A tryptophan, with its broad indole ring, stands out on the helical face that this minibinder is modelled to cover. The target is a DUF1059 domain-containing protein, and the rest of the site mixes methionines and other nonpolar residues with polar and charged ones.

Target sequence: MPTMACIDCGDVVFEADTWQAMLVKMMPHYLEAHHDVIAGDTELPREEWMARFMDAYRAAEEHQSKAV

Starting binder, 89 residues: PAWRRLFSKPNPSPEDNLEQMEYLMDAGKRIVKLYLRVRRAGMRRLARRLRRRIIRHFREAGGSGKSAFRLVEETLAFAREIERIVRNA

Predicted complex (target, then binder):
């Protein structure tokens, strides 16, 4: 099961079978710690965040397959 | 609705994945903004109840092995429930 840390702070680790589940599972952490990201109060373009998330998820997928 | 077709695709393209992500992020954003609005309005007991429900919803949805379709369906329904609670408060 892919495992990745929060791409914004690195403090919390998540584990999920799909990127959709990973995204959904991260929402409680973002509600608690990253209001600015959810509310759109950052200068970071949303498309850039989405790309960073998908890259991290794909790296987590690749790392899982190598950890055997 | 258009999301039903998008999330039903057996082999989503990279472009489909980005569109799915936007949909899920938009749904989550709607829910969190409603919570923040309630908190900002000083409705502390309601805000605390919403916070617990939101955390539970996302942890259970993400941890259950649900399909992408089921995840978005349940999250959109949850957003509508939260909207009703806030509107009637």
């Amino acid at each position: 099961m892919p495992t990745m840390a929060c791409i914004d702070c690195g403090d919390v680790v998540f584990e999920a079978d799909t990127w959709q589940a990973m995204l959904v599972k991260m929402m409680p952490h973002y509600l608690e710690a990253h209001h600015d990201v959810i509310a759109g109060d950052t200068e970071l373009p949303r498309e850039e965040w989405m790309a960073r998330f998908m890259d991290a998820y794909r790296a987590a997928e690749e790392h899982q397959s190598k950890a055997v | 609705p258009a999301w039903r077709r998008l999330f039903s695709k057996p082999n989503p393209s990279p472009e489909d994945n980005l569109e799915q992500m936007e949909y899920l992020m938009d749904a989550g954003k709607r829910i969190v903004k409603l919570y923040l609005r309630v908190r900002r309005a000083g409705m502390r007991r309601l805000a605390r109840r919403l916070r617990r429900r939101i955390i539970r919803h996302f942890r259970e949805a993400g941890g259950s092995g649900k399909s992408a379709f089921r995840l978005v369906e349940e999250t959109l329904a949850f957003a509508r429930e939260i909207e009703r609670i806030v509107r009637n408060a």

Every effect reported here rests on a computed assessment of a predicted interface, so neither structures nor outcomes are measured. Each variant edits the binder's parent sequence, the best design so far, and its edits carry forward only if it becomes the new parent.

Problem: Is the predicted effect of L18->R on affinity positive, negative, or null?

Solution: Positive, and this variant becomes the parent sequence. In binder helix 2, leucine rests against target M50, whereas arginine only grazes it. The contacts do not explain the gain, though a charged side chain may suit a partly exposed position.

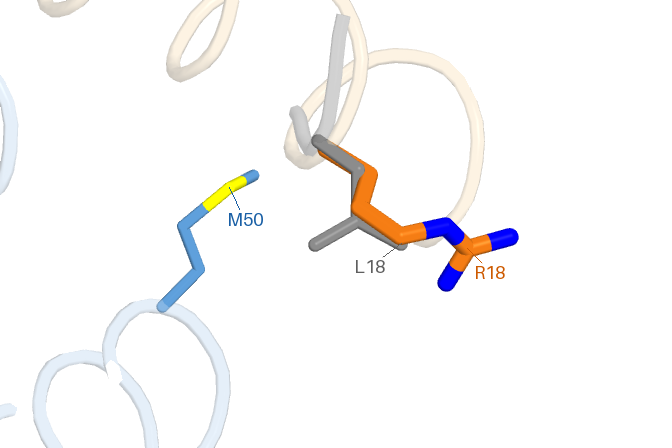
L18->R near target M50, with the old side chain gray, the new one orange and the target residue blue. Each close-up shows one of several predicted models, with close polar atoms joined by dashes; a bond that most other predictions lack is treated as absent in the text.

Problem: Does N17->Q make the modelled binder–target association less stable?

Solution: No, stability is predicted to be about the same, so N17 stays. Both amides, in helix 2, lie against target W19 and hydrogen-bond to it. The longer glutamine adds a hydrogen bond to target R58, with no evident benefit.

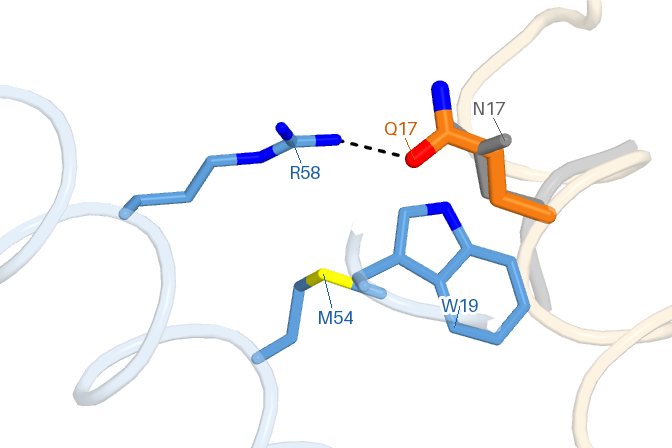
N17->Q with target W19, M54 and R58.

Problem: Is the E22->Q/R59->G variant expected to outperform the parent sequence at binding?

Solution: No, it underperforms. In helix 2, Q22 still touches target M50 and hydrogen-bonds to target R46. In helix 3, glycine gives up a glancing contact with target P28, and binder I55 loses target L31. Removing a negative charge near R46 or loosening helix 3 could be responsible, but the two edits cannot be separated.

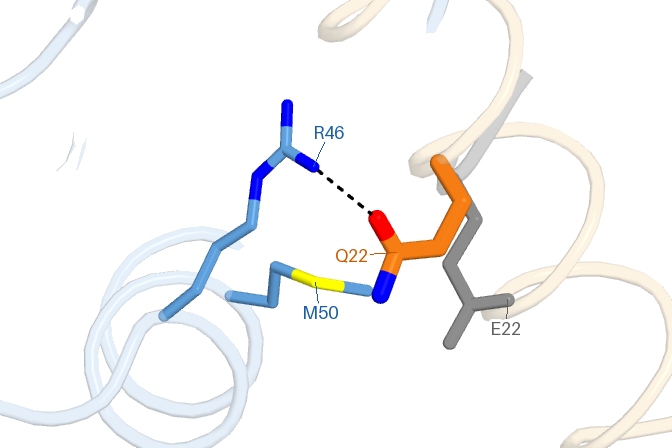
E22->Q with target R46 and M50.

Problem: Is the computed effect of A61->L on affinity positive, negative, or null?

Solution: Null. Alanine in helix 3 scarcely reaches target V24, while leucine settles against it. Binder K29 and I55 gain contacts too, but binder F58 loses V24, so the gains and the loss may cancel.

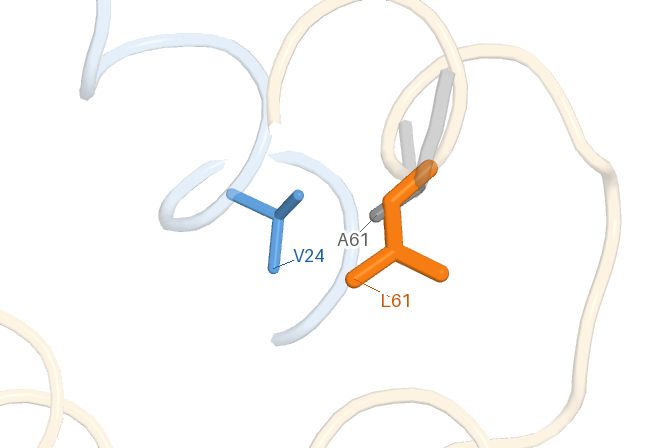
A61->L beside target V24.

Problem: Does G63->D make the predicted association less stable?

Solution: Yes, it becomes less stable. This helix 3 glycine has no lasting target contact, and aspartate forms a salt bridge with target K25. Glycine allows backbone shapes that other residues resist, so strain may outweigh the new charge pair.

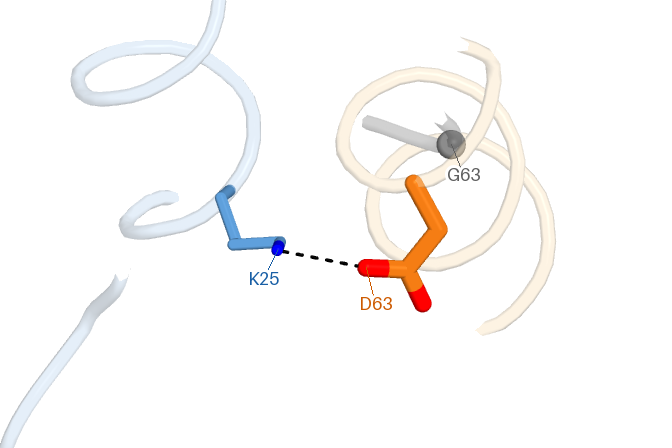
G63->D beside target K25.

Problem: Does the Q20->M variant outperform the parent sequence in predicted binding?

Solution: No, it underperforms. Binder Q20, in helix 2, leans on target W19 and hydrogen-bonds to the target's own Q20. Methionine keeps the tryptophan contact but lacks the amide for that bond, which probably accounts for the decline.

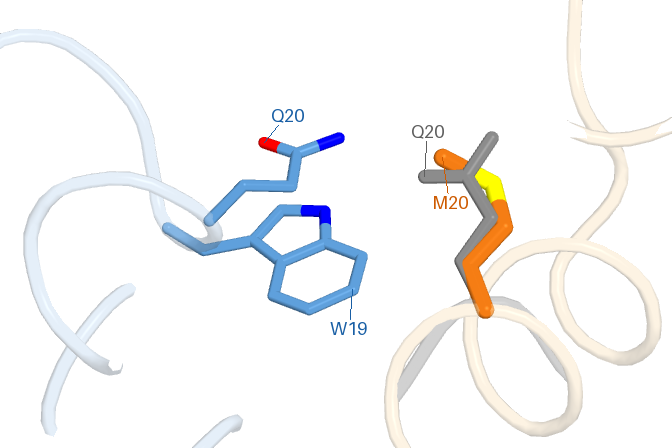
Binder Q20->M with target W19 and Q20.

Problem: Is the expected effect of Y35->I on affinity positive, negative, or null?

Solution: Negative. Tyrosine reaches from helix 2 to target L31, whereas the shorter, branched isoleucine finds no consistent partner. Binder I55 also loses L31, and binder M25 trades target M50 for L23. The ring seems to help keep this nonpolar patch covered.

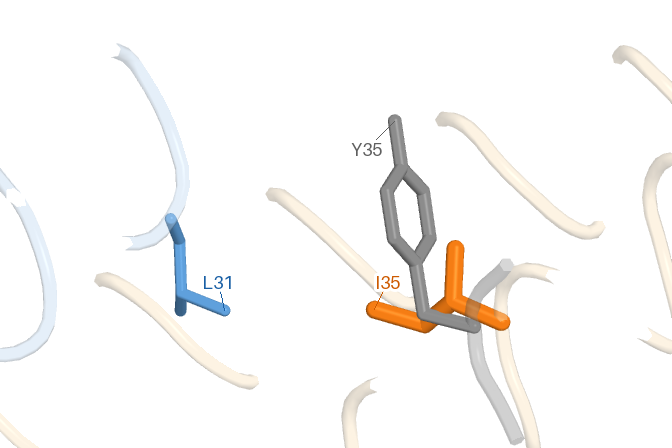
Y35->I near target L31.

Problem: Does M21->F make the modelled association less stable?

Solution: Yes, predicted stability falls. Methionine in helix 2 nestles among target W19, M50, F53 and M54. Phenylalanine keeps the first two but exchanges F53 and M54 for L23, R46 and W49, while binder E22 and M25 lose target M50. The rigid ring apparently cannot follow the path of the flexible chain.

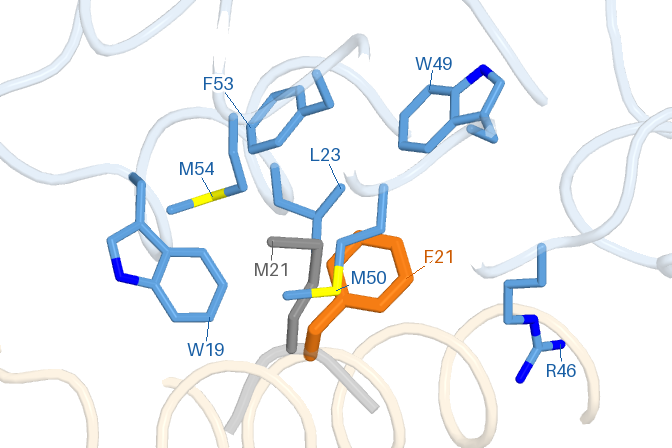
M21->F among target W19, L23, R46, W49, M50, F53 and M54.

Problem: Is the K29->Y variant predicted to bind better than the parent sequence?

Solution: No, it underperforms. Lysine in helix 2 touches target A39 and sits near the like charge of target R46. Tyrosine removes that charge and lies against target I38 and R46 instead. Losing A39, along with the contact between binder I55 and target L31, may cost more than is gained.

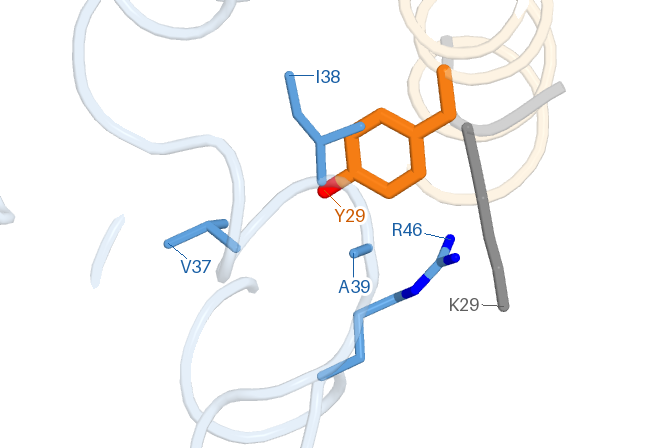
K29->Y with target V37, I38, A39 and R46.

Problem: Is the predicted effect of R39->Y/I54->T on affinity positive, negative, or null?

Solution: Negative. In helix 2, tyrosine loses arginine's faint contact with target H35. In helix 3, threonine still meets target L31, but binder V32 and I55 no longer do. Poorer nonpolar cover of L31 is a plausible cause, although neither edit is tested alone.

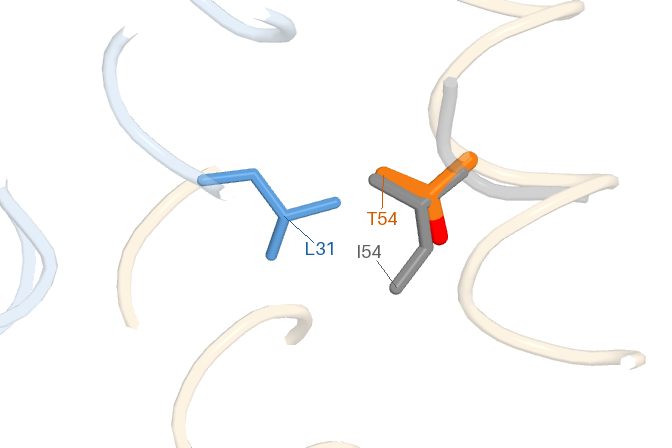
I54->T beside target L31.

Problem: Does M25->E make the computed association less stable?

Solution: Yes, far less stable. Methionine in helix 2 lies across target R46, W49 and M50. Glutamate forms a salt bridge with R46 but leaves the other two, and binder K29 loses target A39. A carboxylate is costly to strip of water, so it is probably a poor substitute on this largely nonpolar surface.

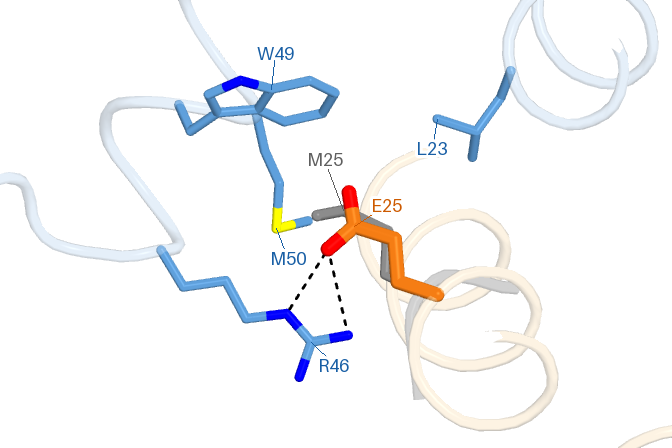
M25->E with target L23, R46, W49 and M50.

Problem: Does the G62->N variant outperform the parent sequence in modelled binding?

Solution: No, it underperforms by a wide margin. Glycine in helix 3 just brushes target V24 and K25, and asparagine presses against K25. That added contact does not explain the drop, but the position may need glycine's small size or backbone freedom.

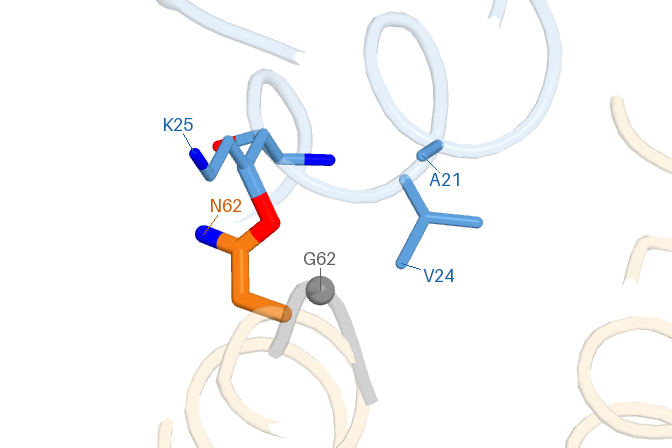
G62->N with target A21, V24 and K25.

Problem: Is the computed effect of K33->R on affinity positive, negative, or null?

Solution: Positive, and R33 joins R18 in the parent sequence. Lysine in helix 2 hardly reaches target A39. Arginine rests on it, hydrogen-bonds to its backbone and forms a salt bridge with D41 in a target loop, while binder M25 gains target L23. The guanidinium group offers several hydrogen-bond donors, which likely suits these neighbouring acceptors.

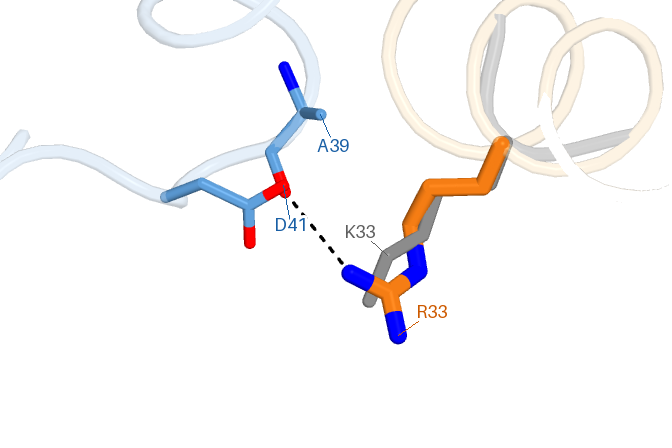
K33->R with target A39 and D41.

Problem: Does D26->N/A68->L make the predicted association less stable?

Solution: Yes, it becomes less stable. In helix 2, asparagine reduces a salt bridge with target R46 to a hydrogen bond. In helix 4, leucine touches target Q20 as alanine does, but binder L71 shifts from target Q20 and A21 to V24. The lost charge, the added bulk or both could be at fault.

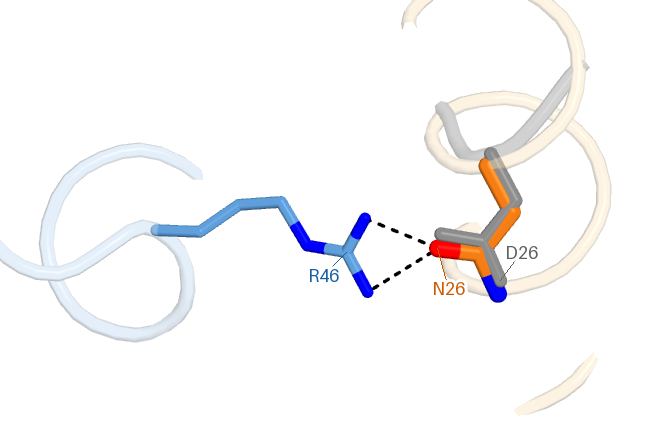
D26->N beside target R46.

Problem: Is the L24->F/L34->A variant expected to outperform the parent sequence at binding?

Solution: Yes, it outperforms, and both helix 2 edits carry forward. Phenylalanine retains leucine's contacts with target W19, Q20 and L23 and adds V24. Position 34 has no persistent target contact either way. Elsewhere, binder E22 gains a salt bridge with target R46, and binder V32 and L71 reach target H35 and V24 respectively, though binder M25 loses target L23. Broader cover by the ring is a reasonable explanation, but A34 may contribute too.

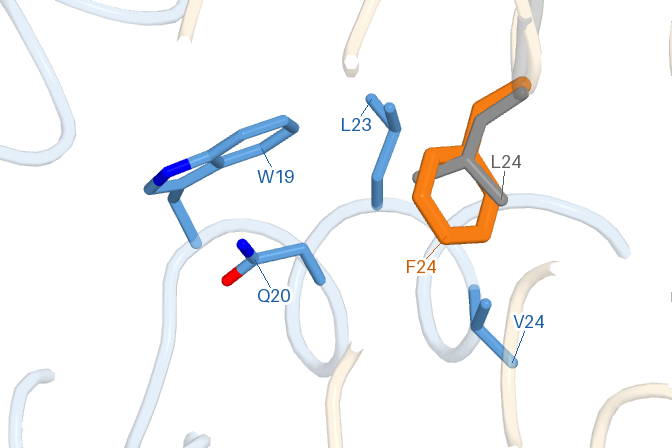
L24->F with target W19, Q20, L23 and V24.

Problem: Is the modelled effect of F58->H on affinity positive, negative, or null?

Solution: Null, so F58 stays. Either ring, in helix 3, sits against target V24, M27 and P28, which suggests that a flat shape suffices here. Elsewhere, gains by binder V32 and R51 accompany losses by binder N17, F24 and I55.

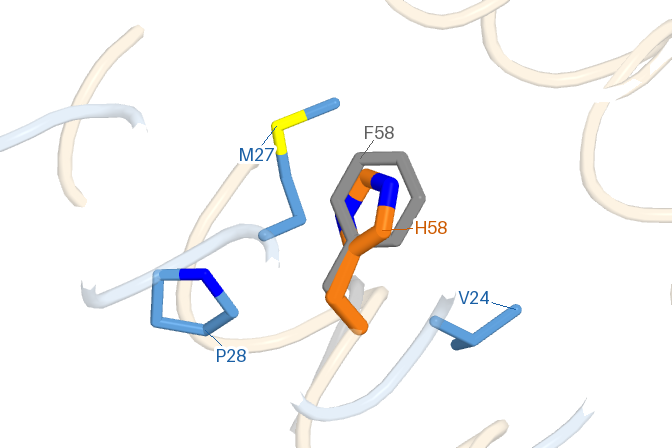
F58->H with target V24, M27 and P28.

Problem: With F24, R33 and A34 now in the parent sequence, does K29->Y make the modelled association less stable?

Solution: Yes, predicted stability falls again. This time tyrosine keeps the contact with target A39, but binder R33 loses its packing there. Binder N17 also loses its hydrogen bond to target W19, and binder L71 leaves target V24. In both backgrounds, the bulky ring seems to unsettle other contacts.

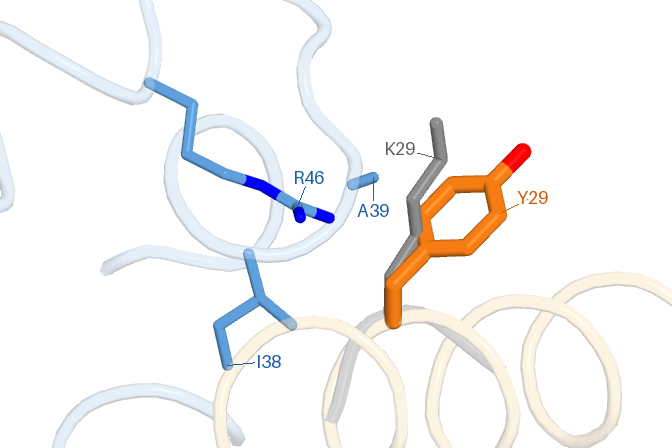
K29->Y with target I38, A39 and R46.

Problem: Does the G28->S variant outperform the parent sequence in predicted binding?

Solution: No, they perform alike, and G28 stays. Both residues only skim target M27 and I38 from helix 2. Binder M25 gains target L23, while binder L71 loses target A21 and V24. There appears to be room for a small side chain, but little reward.

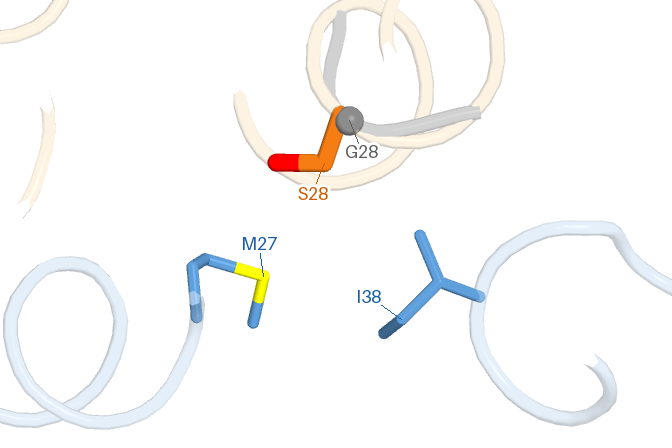
G28->S near target M27 and I38.

Problem: Is the expected effect of M21->A on affinity positive, negative, or null?

Solution: Strongly negative. Alanine still touches target W19 but cannot reach M50, F53 or M54. Binder N17 loses its hydrogen bond to W19, and binder F24 and R33 each lose some packing. Together with the phenylalanine variant, this suggests that the pocket needs both length and flexibility.

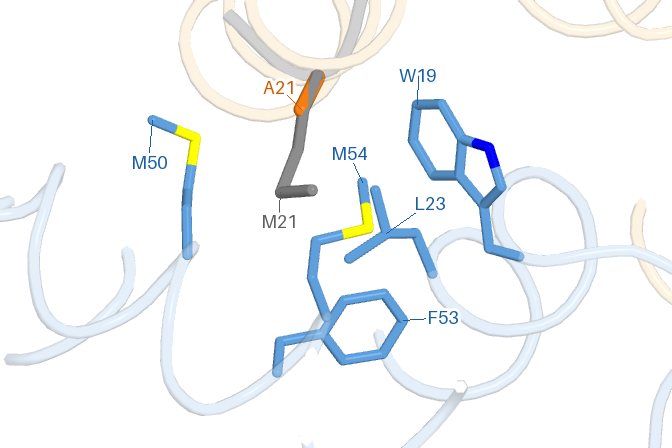
M21->A among target W19, L23, M50, F53 and M54.

The best design overall is the L24->F/L34->A variant, which differs from the start by L18->R/L24->F/K33->R/L34->A. It is predicted to bind far better than the starting binder, and its interface is modelled with confidence.

Final binder: PAWRRLFSKPNPSPEDNREQMEYFMDAGKRIVRAYLRVRRAGMRRLARRLRRRIIRHFREAGGSGKSAFRLVEETLAFAREIERIVRNA

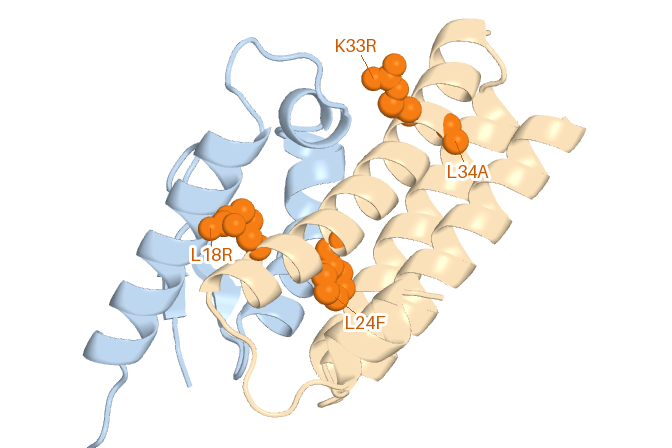
The whole final complex, with the target pale blue, the binder pale orange and side chains that differ from the start as orange spheres.

The predictions favor a binder whose helix 2 lays nonpolar side chains along the target's helices. Methionine at binder position 21 reaches target W19, M50, F53 and M54, and methionine at 25 covers target R46, W49 and M50. Phenylalanine at 24, tested only alongside alanine at 34, extends this cover to target V24. Binder Y35, I54 and I55 surround target L31, while either phenylalanine or histidine at 58 serves against target V24, M27 and P28.

Around that core, the predictions favor matched polar groups: an amide at binder position 17 for target W19, glutamine at 20 for target Q20, and arginine at 33 for the backbone of target A39. That arginine's salt bridge to target D41 is absent from the final model. Acids at binder positions 22 and 26 pair with target R46, though each is altered only alongside another edit. Arginine is preferred to leucine at binder position 18 despite making little contact.

The changes to avoid, by these predictions, are shrinking or stiffening binder M21, placing an acid at 25, putting tyrosine at 29, shortening Y35 to isoleucine, and replacing the glycines at 62 and 63 with asparagine and aspartate. A new salt bridge appears not to be worth the loss of nonpolar packing or of a well-placed glycine.